# Nanobody variants against a Flavobacteriaceae cupin

The target is a cupin from Flavobacteriaceae.

Target sequence: MSQNSSNQLFFLADEMQWEIASTGVLRQLTGFDDRVMMVNVRFKEGAIGPMHKHTHTQLTYVAEGKFEVTIESDTCVLKKGDSFQVPSNSLHGVLCIEEGILIDVFSPMRADFIK

Starting nanobody (VHH): EVQLVESGGGLVQPGGSLRLSCAASGFKFSFYPMSWVRQAPGKGLEWIGRIYISGYTSYNPSLKSLVTISRDNSKNTLYLQMNSLRAEDTATYYCARINGLGPDGLDIWGQGTTVTVSS

Co-folded model of the target and the binder:
Amino acid sequence: MSQNSSNQLFFLADEMQWEIASTGVLRQLTGFDDRVMMVNVRFKEGAIGPMHKHTHTQLTYVAEGKFEVTIESDTCVLKKGDSFQVPSNSLHGVLCIEEGILIDVFSPMRADFIK
Amino acid sequence: EVQLVESGGGLVQPGGSLRLSCAASGFKFSFYPMSWVRQAPGKGLEWIGRIYISGYTSYNPSLKSLVTISRDNSKNTLYLQMNSLRAEDTATYYCARINGLGPDGLDIWGQGTTVTVSS
């Protein structure tokens, strides 16, 4: 049975917990089903989301802070209100310039995030 | 083979200036933030600063007025400009690749270049 996919409709910020994803990076799953997943990711200043790739298509919104984002050979500095997309299997990474929060949306879901 | 090679060290008089270079090879330089670190004789490591891919920088507050870090991604080269050098700036200077937060995030180091500030 998929966790949270059929019974939970509302995800209140004050009730959700943050998990350590790596040094200076916290992750917080919100809603998901097999087709889509939304994840909040909090970064301390200087923290790194290393260059990597995955089959999941990703859309990311910068909720807070400032980030240097690299997708393949293109690099852009993004701030609150900006967004980016990562096509399937595209190499990408983020470097946190100012502490903040990214909202990642994956399709299909990142099953590897479910514990 | 992943390598960082520092150059440009040497003897310089107090008050002088010096520019160090760090040549990177074996990895995609333009994907990584980079750092400079120094070690004075008989002392521990002292972090100097970091530079992001786009040229954004962050410095050790105690050294901020003395140093400027820059990079040329097309030449795979990192730079450290030092001005108004003092005897206490005598040290071995290392460049390092950042791949994580904190001290353990410096995953590749050069062998260092020595700067001696003396009259």

Every structure and binding outcome here comes from prediction, not measurement.

## 1. Proline 33 to arginine

The first mutant changes proline 33 to arginine in the nanobody's CDR1 (numbering is sequential along each chain). The proline rests against Leu95, on a target strand. With this edit, the complex is predicted to form less readily, so the starting design remains the template, the best so far.

The mutant has no reliable modelled pose. A long, charged side chain is probably a poor replacement for a compact ring against leucine.

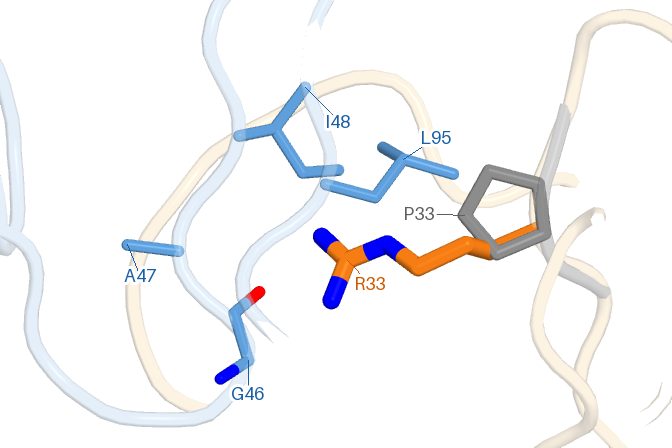
Proline 33 (gray) to arginine (orange), laid onto the template's pose, with target Gly46, Ala47, Ile48 and Leu95 in blue. Throughout, dashed lines are the polar contacts of just the one model drawn; the description keeps to bonds found in a majority of the models.

## 2. Leucine 101 to lysine

In CDR3, leucine 101 to lysine replaces a side chain lying against target Thr23 and Gly46. Relative to the template, predicted binding deteriorates, and the leucine stays.

The complex is too uncertain to assign new contacts. Lysine may pay to shed water here without finding a partner for its charge.

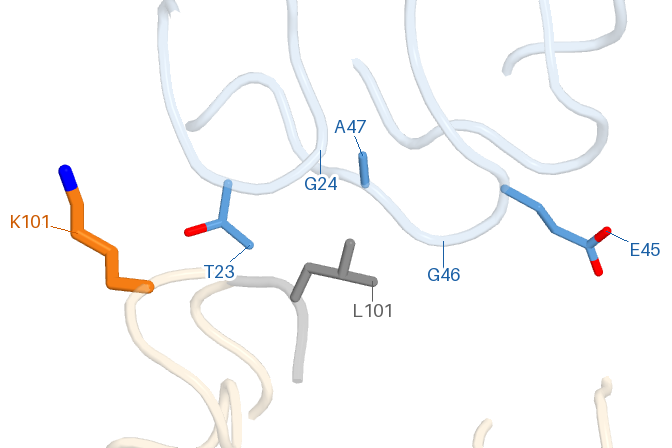
Leucine 101 to lysine, laid onto the template's pose, with target Thr23, Gly24, Glu45, Gly46 and Ala47.

## 3. Phenylalanine 31 to valine

Phenylalanine 31 to valine removes a CDR1 ring that touches target Met51, Thr70, Glu72 and Leu91. The computed verdict is detrimental, and the edit is dropped.

No dependable binding geometry emerges. Valine is still hydrophobic, but is probably too short to span the patch that the ring covers in this pose.

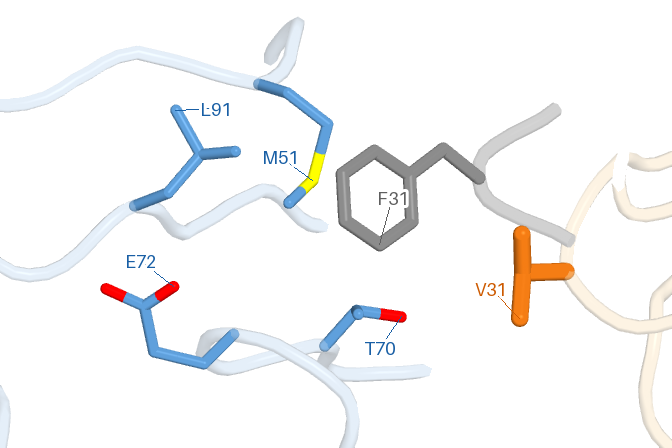
Phenylalanine 31 to valine, with target Met51, Thr70, Glu72 and Leu91.

## 4. Phenylalanine 31 to proline

Phenylalanine 31 to proline replaces the same ring on the patch around target Met51 and Leu91. The edit is predicted to destabilize the complex, so the template is unchanged.

Again the nanobody cannot be placed with confidence. Like valine, proline lacks the ring's reach, and it may also constrain the CDR1 backbone.

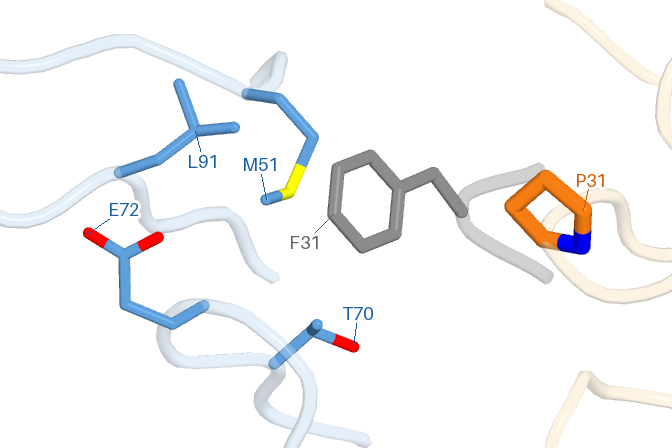
Phenylalanine 31 to proline, with target Met51, Thr70, Glu72 and Leu91.

## 5. Tyrosine 52 to phenylalanine

Tyrosine 52 to phenylalanine deletes a hydroxyl in CDR2. The tyrosine lies along target Leu95, Cys96 and Ile97 and hydrogen-bonds to the Cys96 backbone. After the edit, the modelled complex forms less readily, and Tyr52 is retained.

The mutant's contacts are uncertain, but only the hydroxyl differs. Its bond to the target strand probably helps hold the ring in register.

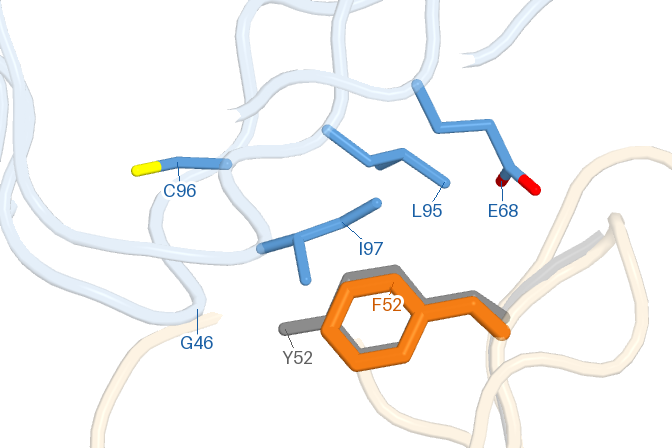
Tyrosine 52 to phenylalanine, with target Gly46, Glu68, Leu95, Cys96 and Ile97.

## 6. Leucine 101 to tyrosine

Leucine 101 to tyrosine returns to the CDR3 residue beside target Thr23 and Gly46. Against the template, predicted binding improves, and this mutant takes its place.

Tyr101 keeps those contacts and adds target Gly24, Lys44 and Ala47. Glycine and alanine leave the backbone accessible, and a flat, uncharged ring may cover such a surface better than leucine or lysine does.

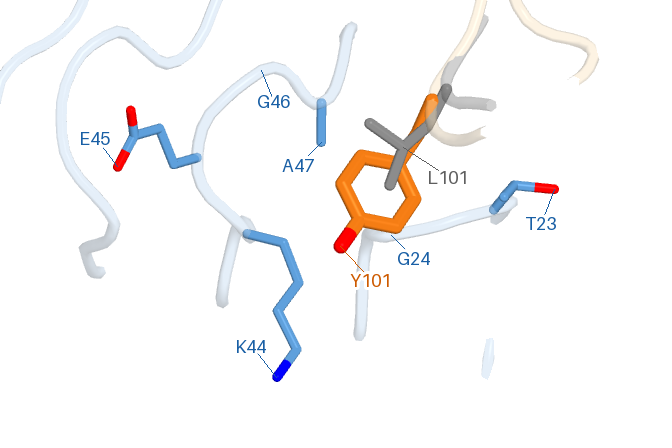
Leucine 101 to tyrosine, with target Thr23, Gly24, Lys44, Glu45, Gly46 and Ala47.

## 7. Tyrosine 52 to phenylalanine

Tyrosine 52 to phenylalanine is now made on the Tyr101 template. Here Tyr52 touches target Glu68 as well as Leu95 through Ile97, and still bonds to the Cys96 backbone. The prediction is unfavorable, and the tyrosine stays.

There is again no trustworthy pose. The gain in CDR3 apparently does not make the CDR2 hydroxyl dispensable.

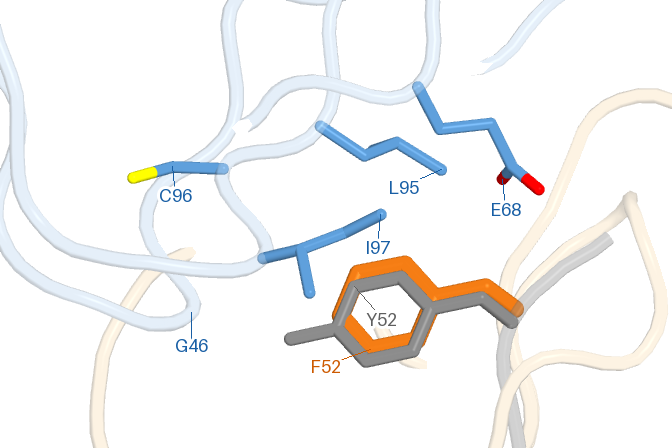
Tyrosine 52 to phenylalanine, with target Gly46, Glu68 and Leu95 through Ile97.

## 8. Serine 54 to lysine

Serine 54 to lysine alters a CDR2 residue that hydrogen-bonds to target Glu68 through both backbone and side chain. The edit is predicted to destabilize the complex severely and is discarded.

The model offers no firm placement. Lysine complements glutamate in charge, but its amine sits far from the backbone and probably cannot reproduce serine's close grip on the carboxylate.

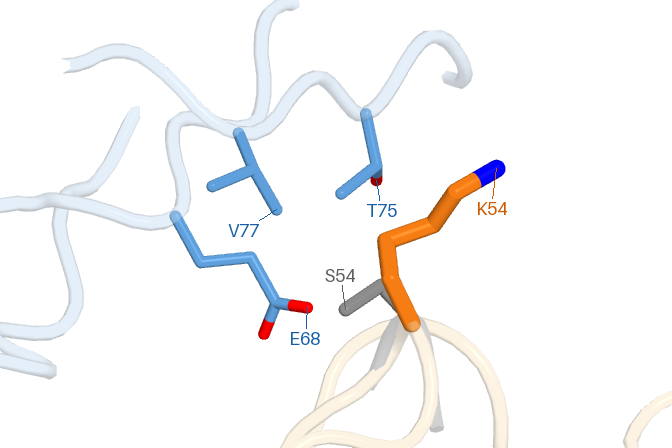
Serine 54 to lysine, with target Glu68, Thr75 and Val77.

## 9. Isoleucine 98 to leucine

Isoleucine 98 to leucine moves a branch point in a CDR3 side chain that only grazes target Ile48. With leucine, the complex is expected to form less readily, so Ile98 remains.

Leu98 brushes target Gly46 and Ile48, which does not explain the loss. The isoleucine might instead help support the shape of CDR3.

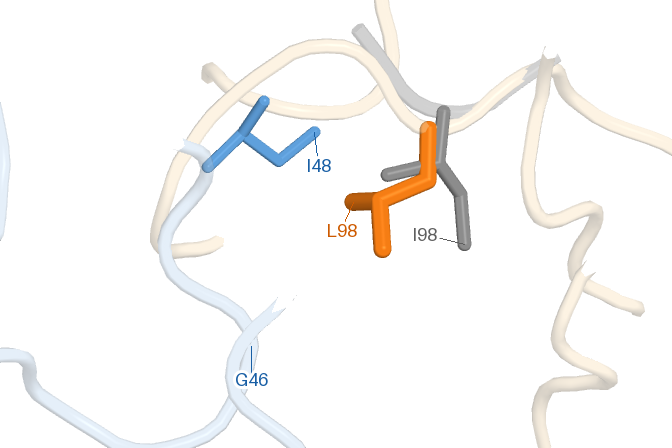
Isoleucine 98 to leucine, with target Gly46 and Ile48.

## 10. Serine 54 to arginine

Serine 54 to arginine again replaces the hydroxyl that, along with the backbone, holds target Glu68. Predicted binding deteriorates sharply relative to the template, which is kept.

As with lysine, the pose is unresolved. Both results suggest that a small hydrogen-bonding residue suits this site better than a long, positive one.

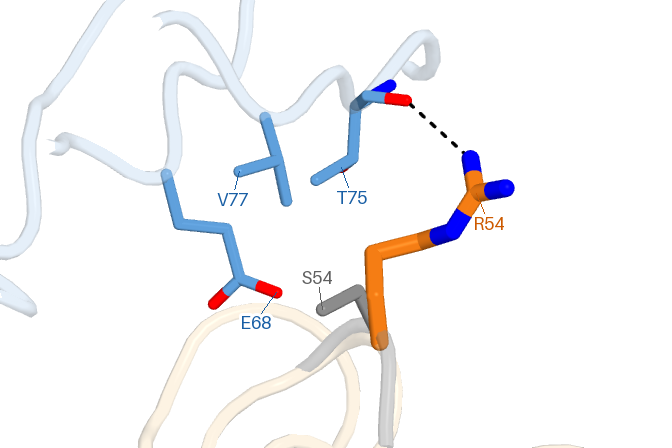
Serine 54 to arginine, with target Glu68, Thr75 and Val77.

## 11. Glycine 100 to leucine

Glycine 100 to leucine adds a side chain where CDR3 only skims target Gly46 and Ile48. The computed verdict is beneficial, and the mutant becomes the template.

The pose shifts, and the Leu100 backbone hydrogen-bonds to the backbone of Met51 in a target loop. Nanobody Arg50 gains a bond to the target's Gly46 backbone, Tyr56 reaches target Val77, and Phe31 trades target Leu91 for Ser73. Meanwhile, nanobody Ile53 leaves target Leu95, and Tyr101 leaves target Thr23. The benefit probably comes from this reseating as a whole, beyond any packing by the leucine itself.

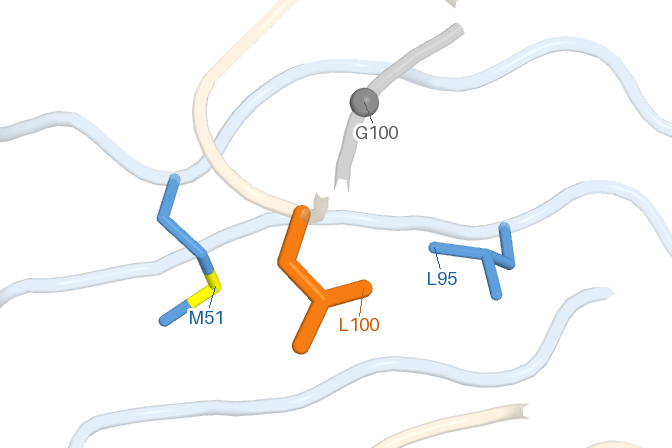
Glycine 100 to leucine, with the old binder laid onto the new pose beside target Met51 and Leu95.

## 12. Glycine 102 to arginine

Glycine 102 to arginine changes a CDR3 residue in glancing contact with target Ile48 and Pro50. The edit is predicted to stabilize the complex and is carried forward.

Arg102 touches the same residues just as lightly, but its neighbor Pro103 now settles against target Pro50. With no salt bridge evident, replacing a flexible glycine may simply steady the loop.

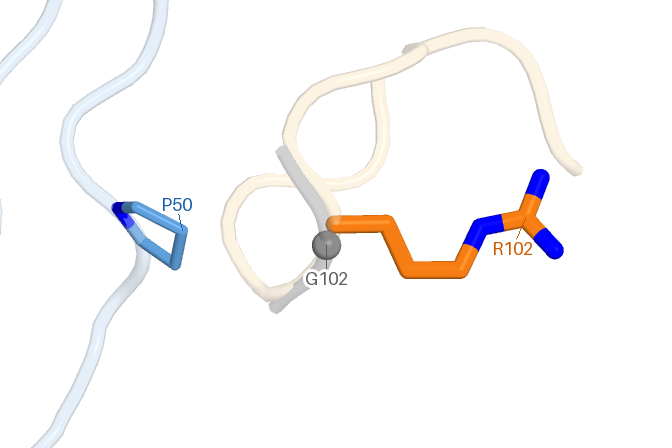
Glycine 102 to arginine, with target Pro50.

## 13. Tyrosine 56 to aspartate

Tyrosine 56 to aspartate replaces a CDR2 ring lying across Lys66, Val77 and Ile97 on the target's strands. Upon this edit, the complex is predicted to form far less readily, and the template stands.

Asp56 makes a salt bridge with target Lys66 and still touches Ile97, but loses Val77. The ion pair probably cannot repay the lost aromatic packing and the cost of placing a charge on a largely hydrophobic patch.

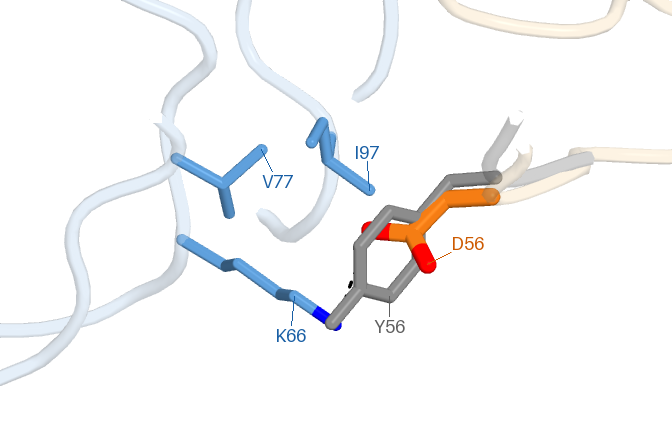
Tyrosine 56 to aspartate, with target Lys66, Val77 and Ile97.

## 14. Phenylalanine 31 to lysine

Phenylalanine 31 to lysine revisits CDR1, where the ring has no persistent target contact in the current template. Predicted binding improves, and Lys31 joins the template.

The lysine hydrogen-bonds to the backbone of Ser73 in a target loop. Valine and proline were tried while the ring still had a patch to cover. Now there is presumably little packing to lose, and a long, polar side chain can reach the loop while staying partly solvated.

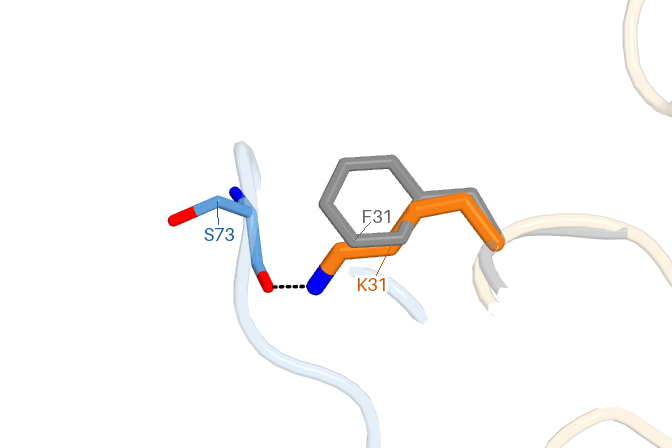
Phenylalanine 31 to lysine, with target Ser73.

## 15. Tyrosine 56 to aspartate

Tyrosine 56 to aspartate is repeated on the Lys31 template, where the ring still covers target Lys66, Val77 and Ile97. The modelled effect is strongly detrimental, and Tyr56 is kept.

The aspartate again pairs with Lys66 and touches Ile97 without reaching Val77. Nanobody Tyr52 also loses its packing against target Glu68, so the ring at 56 may help seat the surrounding CDR2.

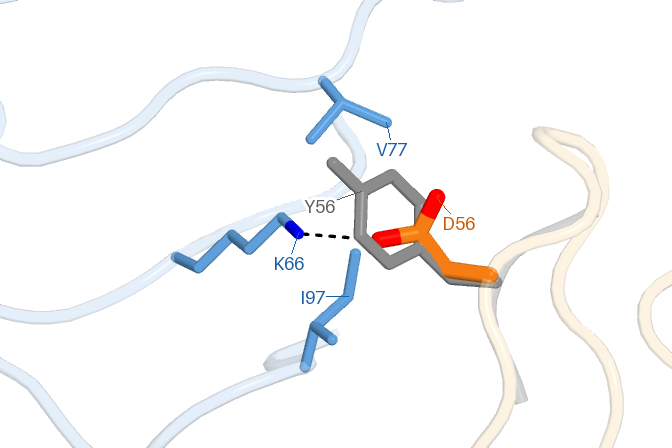
Tyrosine 56 to aspartate, beside target Lys66, Val77 and Ile97.

## 16. Isoleucine 53 to serine

Isoleucine 53 to serine shortens a CDR2 residue that leans on target Glu68 and Thr75 and bonds to Glu68 through its backbone. The edit is predicted to destabilize the complex greatly and is not retained.

Ser53 keeps the backbone bond and adds a side-chain hydrogen bond to Glu68, but the packing disappears. Isoleucine's nonpolar bulk seems worth much more than another bond to an already engaged carboxylate.

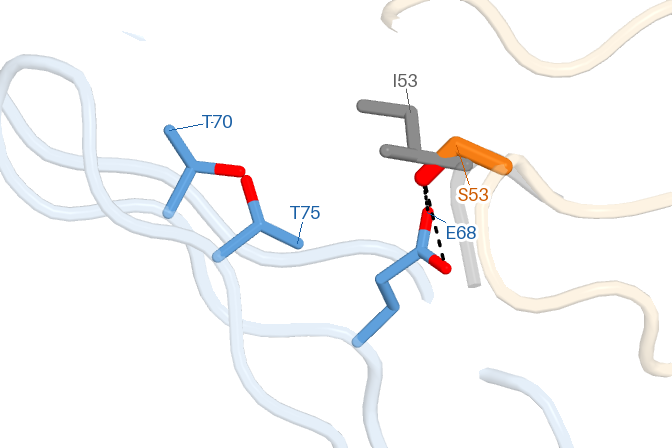
Isoleucine 53 to serine, with target Glu68, Thr70 and Thr75.

## 17. Arginine 102 to tyrosine

Arginine 102 to tyrosine exchanges the CDR3 side chain that brushes target Ile48 and Pro50. With tyrosine, the complex is predicted to form about as readily, so the template keeps Arg102.

Tyr102 grazes only Ile48. Nanobody Leu100 gains packing against target Ile48 and Met51, while Pro103 loses target Ser22, and these changes may offset each other. The tie suggests that arginine's advantage over glycine does not depend on its charge.

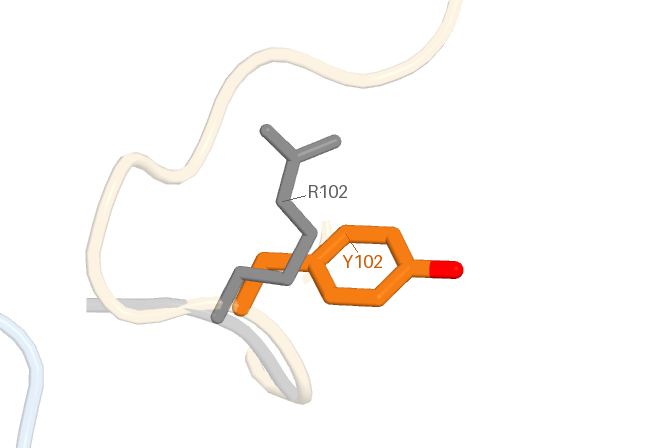
Arginine 102 to tyrosine, with no target residue close enough to be drawn.

## The final template

The best design of the series combines phenylalanine 31 to lysine, glycine 100 to leucine, leucine 101 to tyrosine and glycine 102 to arginine. Its predicted binding is far better than that of the starting nanobody, and its interface is modelled with confidence.

Final sequence: EVQLVESGGGLVQPGGSLRLSCAASGFKFSKYPMSWVRQAPGKGLEWIGRIYISGYTSYNPSLKSLVTISRDNSKNTLYLQMNSLRAEDTATYYCARINLYRPDGLDIWGQGTTVTVSS

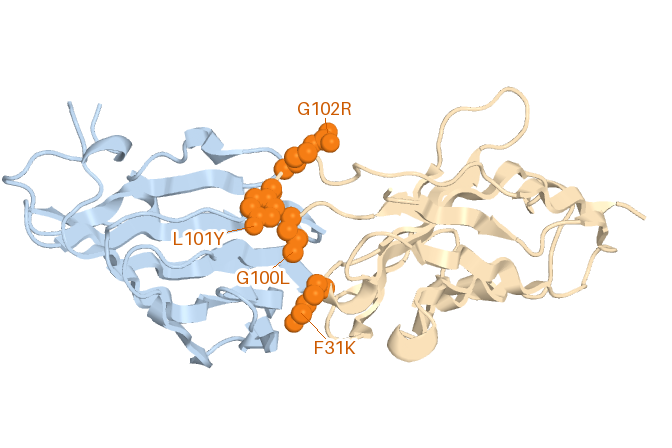
The whole final complex, with the target pale blue, the nanobody pale orange and the side chains that differ from the start as orange spheres.

## What this target wants from a binder

The predictions favor a CDR2 fitted closely to the target's strands. Tyr52 supplies a ring along target Leu95 through Ile97 and a hydroxyl for the Cys96 backbone. Bulky, nonpolar Ile53 and small, polar Ser54 hold target Glu68, while aromatic Tyr56 covers target Lys66, Val77 and Ile97.

In CDR1, they favor compact Pro33 against target Leu95. The preference at 31 appears to follow the pose: phenylalanine over smaller residues initially, then lysine reaching target Ser73 once the ring has lost its contacts.

In CDR3, they favor Ile98 and the replacement of both glycines at 100 and 102. In the final model, Leu100 bonds to the target's Met51 backbone and touches Leu95, Tyr101 has moved onto target Met51, and Pro103 meets target Ser22 and Pro50. Position 102 accepts arginine or tyrosine.

The predictions argue against removing the hydroxyl at 52, placing long, positive side chains at 33, 54 or 101, and trading packing at 53 or 56 for a polar contact, even when the new hydrogen bond or salt bridge forms in the model.